Student: What is the target, and where is the site?

Tutor: It is a putative quinol monooxygenase from Actinomycetes. The site combines a strand near the C-terminus, a neighboring helix and residues near the N-terminus. The structures and binding effects discussed here are computed predictions, not experimental findings.

Student: Here is the target sequence: MAMPITAMLMLYIRPECREAFIEAVGEVLLQAREEPGCLFLHAQEVVDEPGTFVLLERWRDLEEYRDVVLQQEYFKSYLELSESMYAKPRVVTVLNPVA

And here is the starting binder, a nanobody: QVQLVESGGGSVQAGGSLRLSCAASGKEGSIVAMGWFRQAPGKEREGVAALNFFTGKKYYADSVKGRFTVSLDNAKNTVYLQMNSLKPEDTALYYCAAGQKLVDHMLPPEDFKYWGQGTQVTVSA

Computed backbone of the complex, before any changes:
Amino acid sequence: MAMPITAMLMLYIRPECREAFIEAVGEVLLQAREEPGCLFLHAQEVVDEPGTFVLLERWRDLEEYRDVVLQQEYFKSYLELSESMYAKPRVVTVLNPVA
Amino acid sequence: QVQLVESGGGSVQAGGSLRLSCAASGKEGSIVAMGWFRQAPGKEREGVAALNFFTGKKYYADSVKGRFTVSLDNAKNTVYLQMNSLKPEDTALYYCAAGQKLVDHMLPPEDFKYWGQGTQVTVSA
Repeated sequence: MAMPITAMLMLYIRPECREAFIEAVGEVLLQAREEPGCLFLHAQEVVDEPGTFVLLERWRDLEEYRDVVLQQEYFKSYLELSESMYAKPRVVTVLNPVA
Repeated sequence: QVQLVESGGGSVQAGGSLRLSCAASGKEGSIVAMGWFRQAPGKEREGVAALNFFTGKKYYADSVKGRFTVSLDNAKNTVYLQMNSLKPEDTALYYCAAGQKLVDHMLPPEDFKYWGQGTQVTVSA
């Protein structure tokens, strides 16, 4: 049985990398939204905190995301590129949908 | 509920290898991290290795880098800890743990909700 997952990601980007990150995340999300298992992906920046981003995502099946989507070259390329941009470790929080 | 069952512990001479396994069962769909911890007598539980399922990143304590490898077998819902070049200092009760929150580094024990019973690893000089 599929195991849907909803997650919030807090991303903390170094000031000098902000514009490069916005471009990189924009590109990866365009491709990721085409994945059959992607239910939604949204990226926002915290008001008055340049470089602090919030991603809201829901995937139809965590194992599919982990074993298929994360293994796509476009996703690996994004993860590798963005790794050098973080000012501090990102945080992933699993959410229960309530409404 | 998530149940975690460790196996693979035992006794080995220094320089040897062991492979620990942790099988997860139950409602594990919301688990996004699994890790290995260890506790020697009279010491606090410490993180050994962890796997972030959402980013694919692996984390290791400095004391085990280059010697230990964490991996996941998705088909069996099983996490492994391959331990090579074992030292007497690695002697401890090893625990598998699982959690629903990730920080992109070695997580403290309080961030993990589910724990196994532990499997003993003993390394003799």

How do they meet?

Tutor: Numbering runs sequentially along each chain, without an antibody scheme. In the binder's CDR3 loop, Leu102 and Asp104 form backbone hydrogen bonds with target Val92 and Arg90. CDR2's Phe54 rests among target Ile5, Ala7, Leu9, Glu57, Tyr65 and Val92, while CDR1's Val32 touches target Val94.

Student: With that as the template, what do V32S, G56R, L102R and D104A do?

Tutor: The calculation disfavors this mutant, so the template stays. No reliable placement emerges. Ala104 cannot keep the aspartate's salt bridge to target Arg90, and Ser32 offers target Val94 less hydrophobic surface, either of which may contribute.

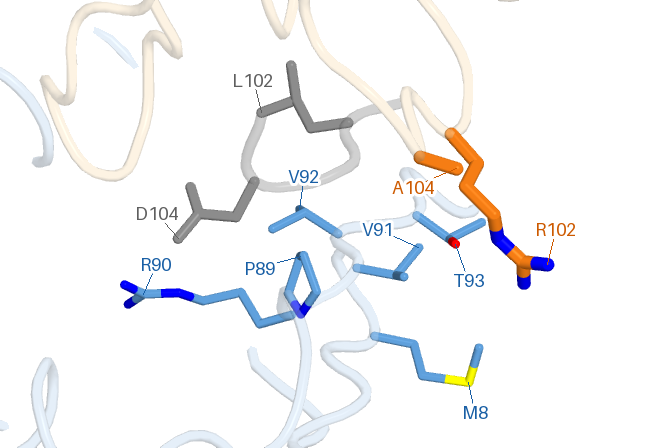
L102R and D104A, overlaid on the template's pose near target Arg90 and Val92, with old side chains gray, new ones orange and target residues blue. The close-ups each come from a single predicted structure, whose polar contacts are dashed; the description keeps to bonds found in a majority of the models.

Student: What about T55E, K101G, L102F and H105D?

Tutor: The modelled interface improves greatly, and this becomes the template. Where Thr55 only grazed the target, Glu55 packs against target Leu70 and forms a salt bridge with its Arg90. Phe102 keeps the backbone bond to target Val92 and adds packing there. Gly101 gives up lysine's contact with target Val91, while Asp105 stays against target Pro89. Binder Phe53 gains a backbone hydrogen bond to target Arg66, and Phe54 leaves target Glu57. Charge pairing and aromatic packing plausibly help, but no mutation is isolated.

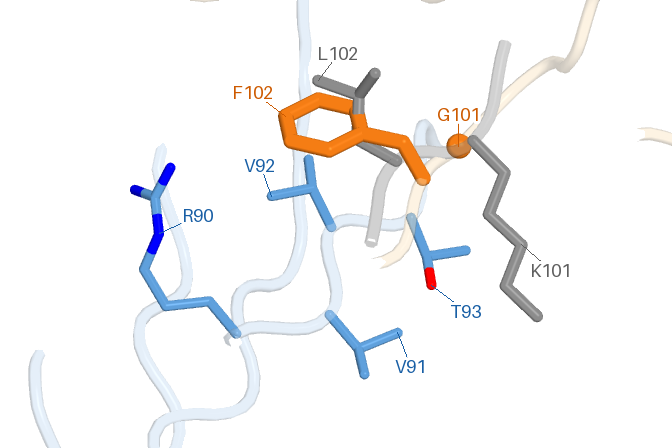
L102F and K101G beside target Arg90, Val91, Val92 and Thr93.

Student: How do F53W, F102L and D104E fare?

Tutor: The predicted effect is strongly negative, with no dependable pose. Leucine removes the ring that lay on target Val92, and the longer glutamate may fit target Arg90 poorly despite keeping its charge.

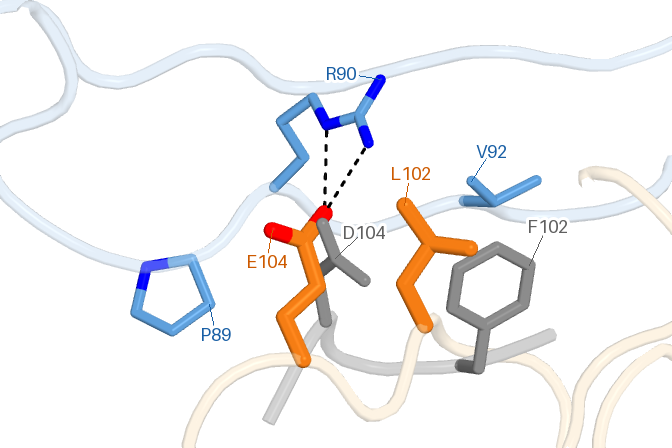
D104E and F102L near target Pro89, Arg90 and Val92.

Student: And G29E, G101P and F102L?

Tutor: They are heavily disfavored, and the binder's position is uncertain. Both glycines only brushed the target. Proline might distort CDR3 beside its backbone bond to target Val92, and the Phe102 ring is gone again.

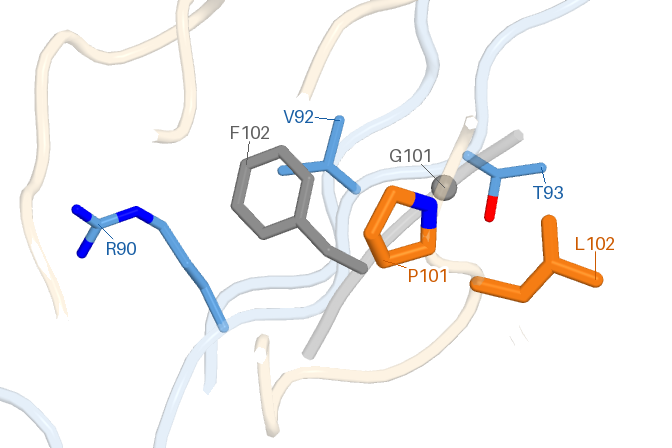
F102L and G101P near target Arg90, Val92 and Thr93.

Student: What happens with F53W, G56K and V103A?

Tutor: The modelled interface deteriorates sharply. Trp53 retains the backbone bond to target Arg66. Lys56 gains a salt bridge to target Asp67 but presses against the like-charged Arg66. Ala103 loses valine's packing on target Pro89 and Val91. Repulsion and lost packing may outweigh the new bridge.

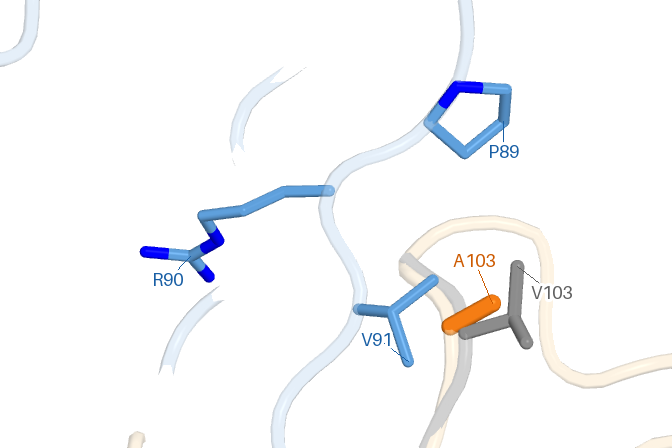
V103A beside target Pro89, Arg90 and Val91.

Student: What about F53R with F54S?

Tutor: The calculation strongly disfavors the pair and finds no convincing placement. Phe54 lay in a largely hydrophobic patch around target Ile5, Leu9 and Tyr65, which small, polar serine probably suits poorly. Arg53 could also repel target Arg66.

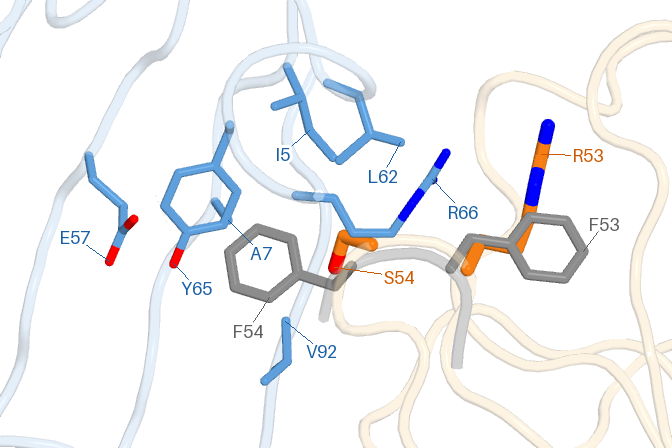
F54S and F53R, overlaid on the template's pose near target Ile5, Tyr65 and Arg66.

Student: How about K57Y, F102H and D104Y?

Tutor: The predicted effect is very negative, and the pose shifts. His102 moves from target Val92 to Thr93, and Tyr104 to target Val91. Their backbone bonds disappear, along with the Asp104 salt bridge and the bond from binder Gln100 to target Val94. Tyr57 hardly engages. CDR3 seems to slip out of register with the strand.

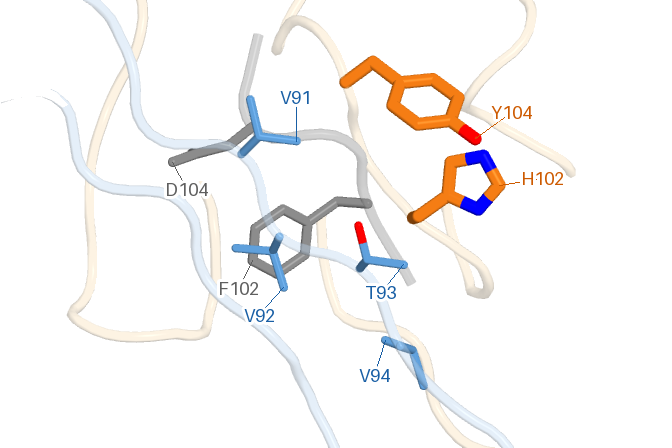
F102H and D104Y along target Val91 to Val94, with the template overlaid on the mutant's pose.

Student: What do F53L, G56D, G101N and V103I give?

Tutor: A large deterioration in the modelled interface. Leu53 keeps its backbone bond, Asn101 gains packing on target Thr93, and binder Asn74 bonds to target Glu63. However, Asp56, now against target Arg66, sits near the like-charged Asp67, and Ile103 keeps target Pro89 but loses Val91. Those costs may dominate.

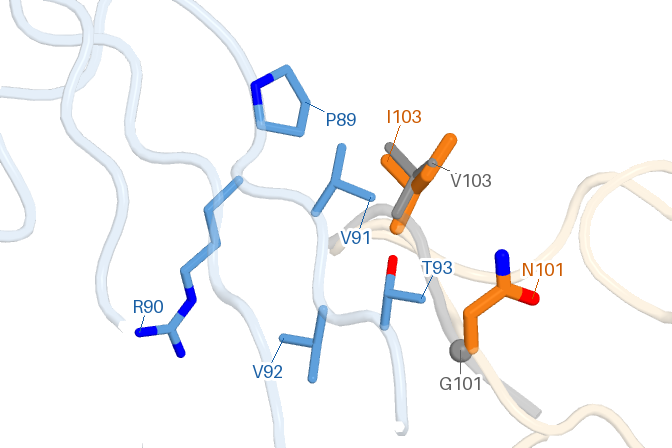
V103I and G101N along target Pro89 to Thr93.

Student: And S30E, F54M, Q100V and D104Q?

Tutor: This mutant is strongly disfavored, with no trustworthy pose to inspect. Neutral Gln104 cannot form the salt bridge to target Arg90, and Met54 changes the shape offered to the hydrophobic patch, but the cause remains unresolved.

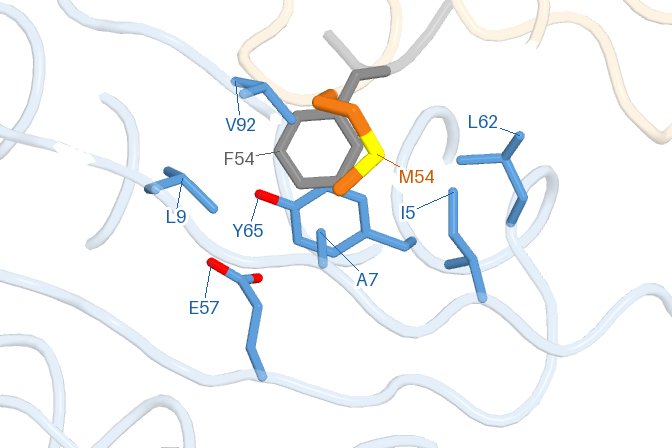
F54M among target Ile5, Leu9, Tyr65 and Val92.

Student: What comes of F54Y, E55D, G56Y and F102G?

Tutor: The modelled interface deteriorates greatly, despite new hydrogen bonds from Tyr54 to target Glu57 and from Tyr56 to target Arg66. The shorter Asp55 keeps its salt bridge but loses target Leu70, Gly102 keeps only its backbone bond, and binder Val103 leaves target Pro89. The polar gains apparently cannot replace that packing.

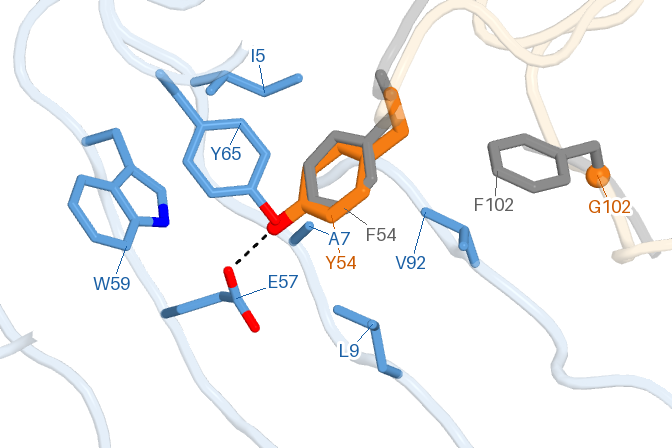
F54Y and F102G near target Glu57, Tyr65 and Val92.

Student: What about F53L, F54Q and E55R?

Tutor: The predicted effect is strongly negative, and no clear pose results. Arg55 puts a positive charge where glutamate paired with target Arg90, and Gln54 brings a polar amide to the hydrophobic patch. Both are plausible liabilities.

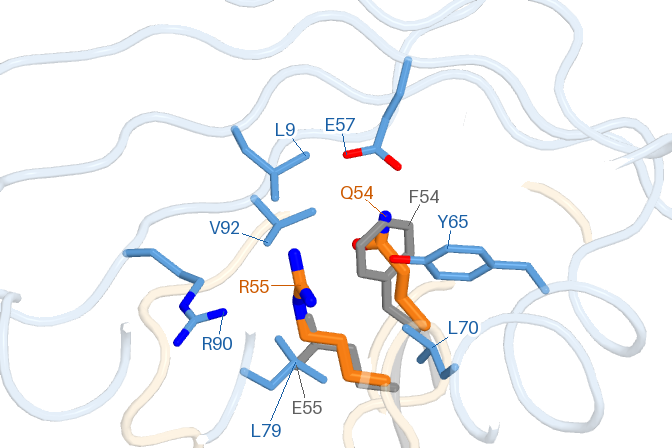
F54Q and E55R near target Tyr65, Leu70 and Arg90.

Student: How does S30L with F53L fare?

Tutor: The calculation favors it, and it becomes the template. Ser30 merely skimmed target Val94, whereas Leu30 in CDR1 packs against target Met3, Ile5 and Leu62. Leu53 preserves the backbone bond to target Arg66, which also gains a hydrogen bond from the binder's framework Asn74. Binder Val103 loses target Val91. The new hydrophobic cluster is the likeliest benefit, though the mutations are not separated.

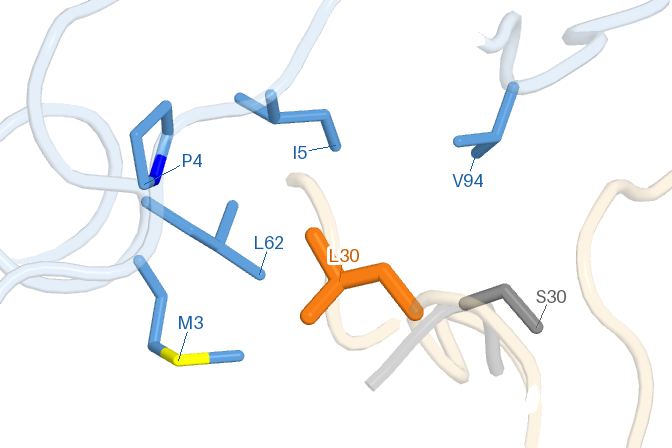
S30L among target Met3, Ile5, Leu62 and Val94.

Student: What do G29E, F54L and D111N do?

Tutor: The modelled interface deteriorates sharply. Glu29 gains contact with target Met3, but Leu54 keeps only target Tyr65, losing Ile5, Ala7 and Leu9. Binder Leu30 loses target Leu62, and Asn74 loses target Glu63 and Arg66. Binder position 111 has no stable contact either way. Thinner packing may contribute.

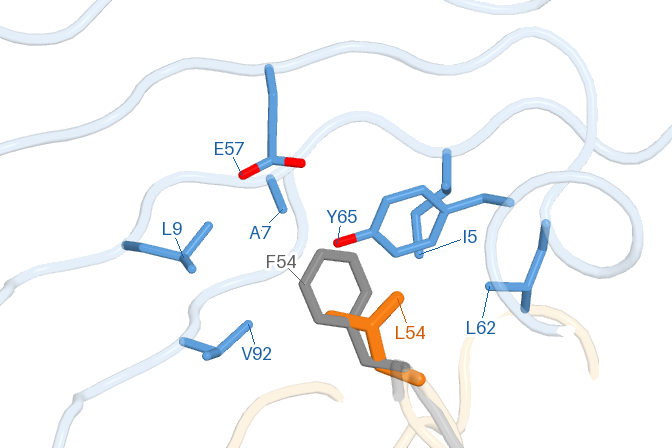
F54L among target Ile5, Ala7, Leu9 and Tyr65.

Student: And V32W, L53K, K57R and D105V?

Tutor: They are heavily disfavored, leaving the placement uncertain. Tryptophan may be too bulky where Val32 met target Val94, and Lys53 would bring positive charge near target Arg66.

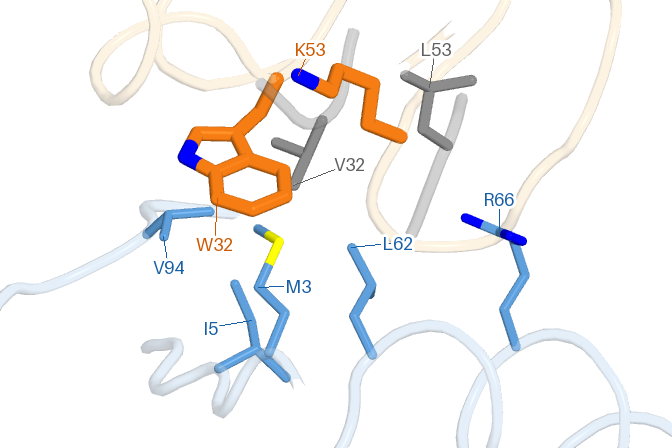
V32W and L53K near target Leu62, Arg66 and Val94.

Student: What happens with K57E, F102L and D105S?

Tutor: A strongly negative effect is predicted. Binder position 57 trades a salt bridge with target Glu83 for one with Arg90, while Leu102 and Ser105 make only glancing contact. The backbone bonds to target Val94 and Val92 pass to binder Gly101 and Val103, and Asp104 loses its backbone bond to target Arg90. This altered register appears less suitable.

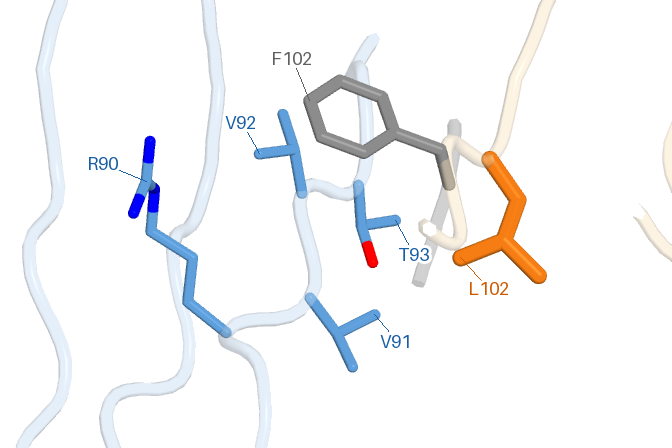
F102L beside target Val91, Val92 and Thr93.

Student: How about L53I, K57R and V103F?

Tutor: The calculation strongly disfavors them. Ile53 keeps its backbone bond, but Arg57 exchanges the bridge to target Glu83 for a probably repulsive approach to Arg90. Phe103 shifts from target Pro89 to Val91, and binder Asp105 also loses Pro89. Binder Leu30 and Asn74 lose contacts too.

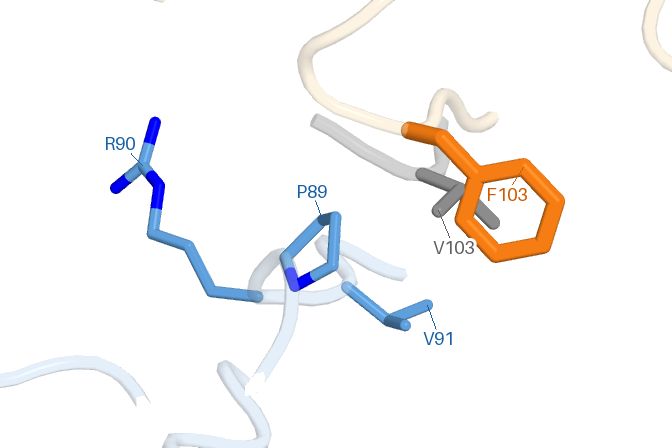
V103F beside target Pro89, Arg90 and Val91.

Student: What do I31L, F54L and Q100Y give?

Tutor: The predicted effect is positive, making this the template. The contacts do not explain why. Leu31, like isoleucine, has no stable target contact, Tyr100 keeps the backbone bond to target Val94, and Leu54 again retains only target Tyr65. Binder Leu30, Lys57 and Asn74 even lose contacts. Since F54L also occurs in a strongly disfavored mutant, its effect cannot be judged apart from its companions.

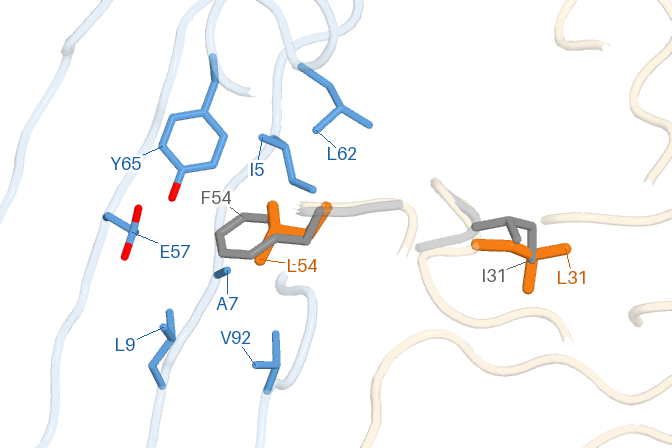
F54L and I31L with target Ile5, Leu9, Leu62 and Tyr65.

Student: What about G56K, F102L, V103L and D105E?

Tutor: The modelled interface deteriorates greatly, with no reliable pose. Lys56 could repel target Arg66, while the other mutations alter side chains that rested on target Val92 and Pro89.

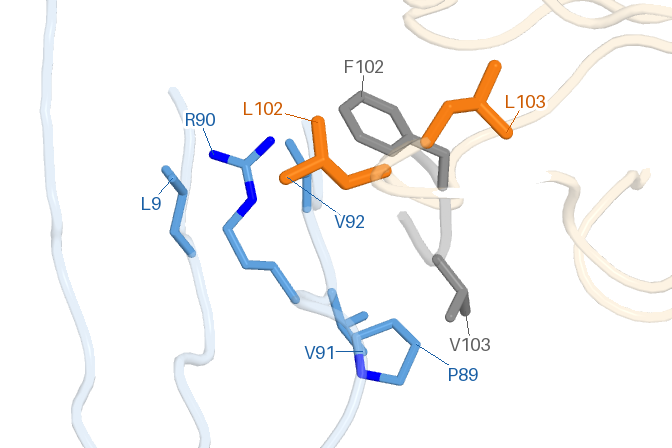
F102L and V103L, overlaid on the template's pose near target Pro89, Val91 and Val92.

Student: And L53E, Y100M and D104S?

Tutor: This mutant is strongly disfavored and cannot be placed with confidence. Leu53 and Tyr100 bonded through their backbones, which the replacements could in principle preserve. Ser104 cannot preserve the salt bridge to target Arg90, making it a reasonable suspect.

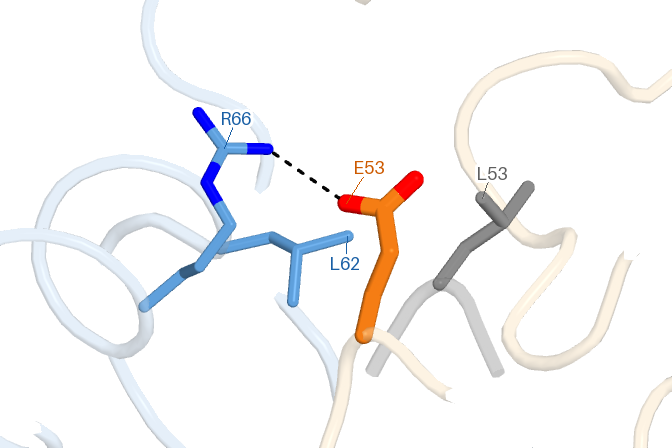
L53E near target Leu62 and Arg66.

Student: Which design comes out best overall?

Tutor: The template carrying S30L, I31L, F53L, F54L, T55E, Q100Y, K101G, L102F and H105D. The calculation greatly favors it over the start, and its interface is confidently predicted.

Its sequence is: QVQLVESGGGSVQAGGSLRLSCAASGKEGLLVAMGWFRQAPGKEREGVAALNLLEGKKYYADSVKGRFTVSLDNAKNTVYLQMNSLKPEDTALYYCAAGYGFVDDMLPPEDFKYWGQGTQVTVSA

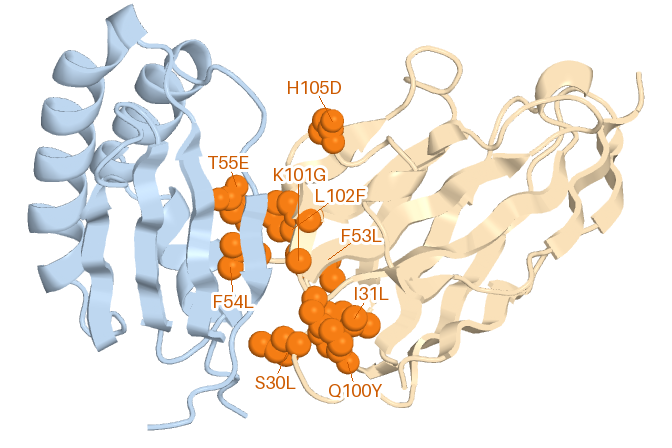
The whole final complex, with the target pale blue, the binder pale orange and side chains that differ from the start as orange spheres.

Student: So what does this target want from a binder?

Tutor: The predictions favor a CDR3 running along the target strand, with backbone bonds from binder positions 100, 102 and 104 to target Val94, Val92 and Arg90. They favor phenylalanine at 102, Val103 and Asp105 against target Pro89, and the acidic Glu55 and Asp104 paired with target Arg90.

Hydrophobic side chains complete the modelled interface: binder Leu30 on target Met3 and Ile5, Val32 on target Val94, and leucine or phenylalanine at 54 on target Tyr65. At the helix, binder Leu53 bonds through its backbone to target Arg66, and Asn74 bonds to target Glu63.

The predictions disfavor mutants that replace binder Gly56, Phe102, Val103 or Asp104, make position 54 polar, bring positive charge toward target Arg66 or Arg90, or shift the CDR3 register. Because the mutations always come in groups, each of these preferences remains an inference.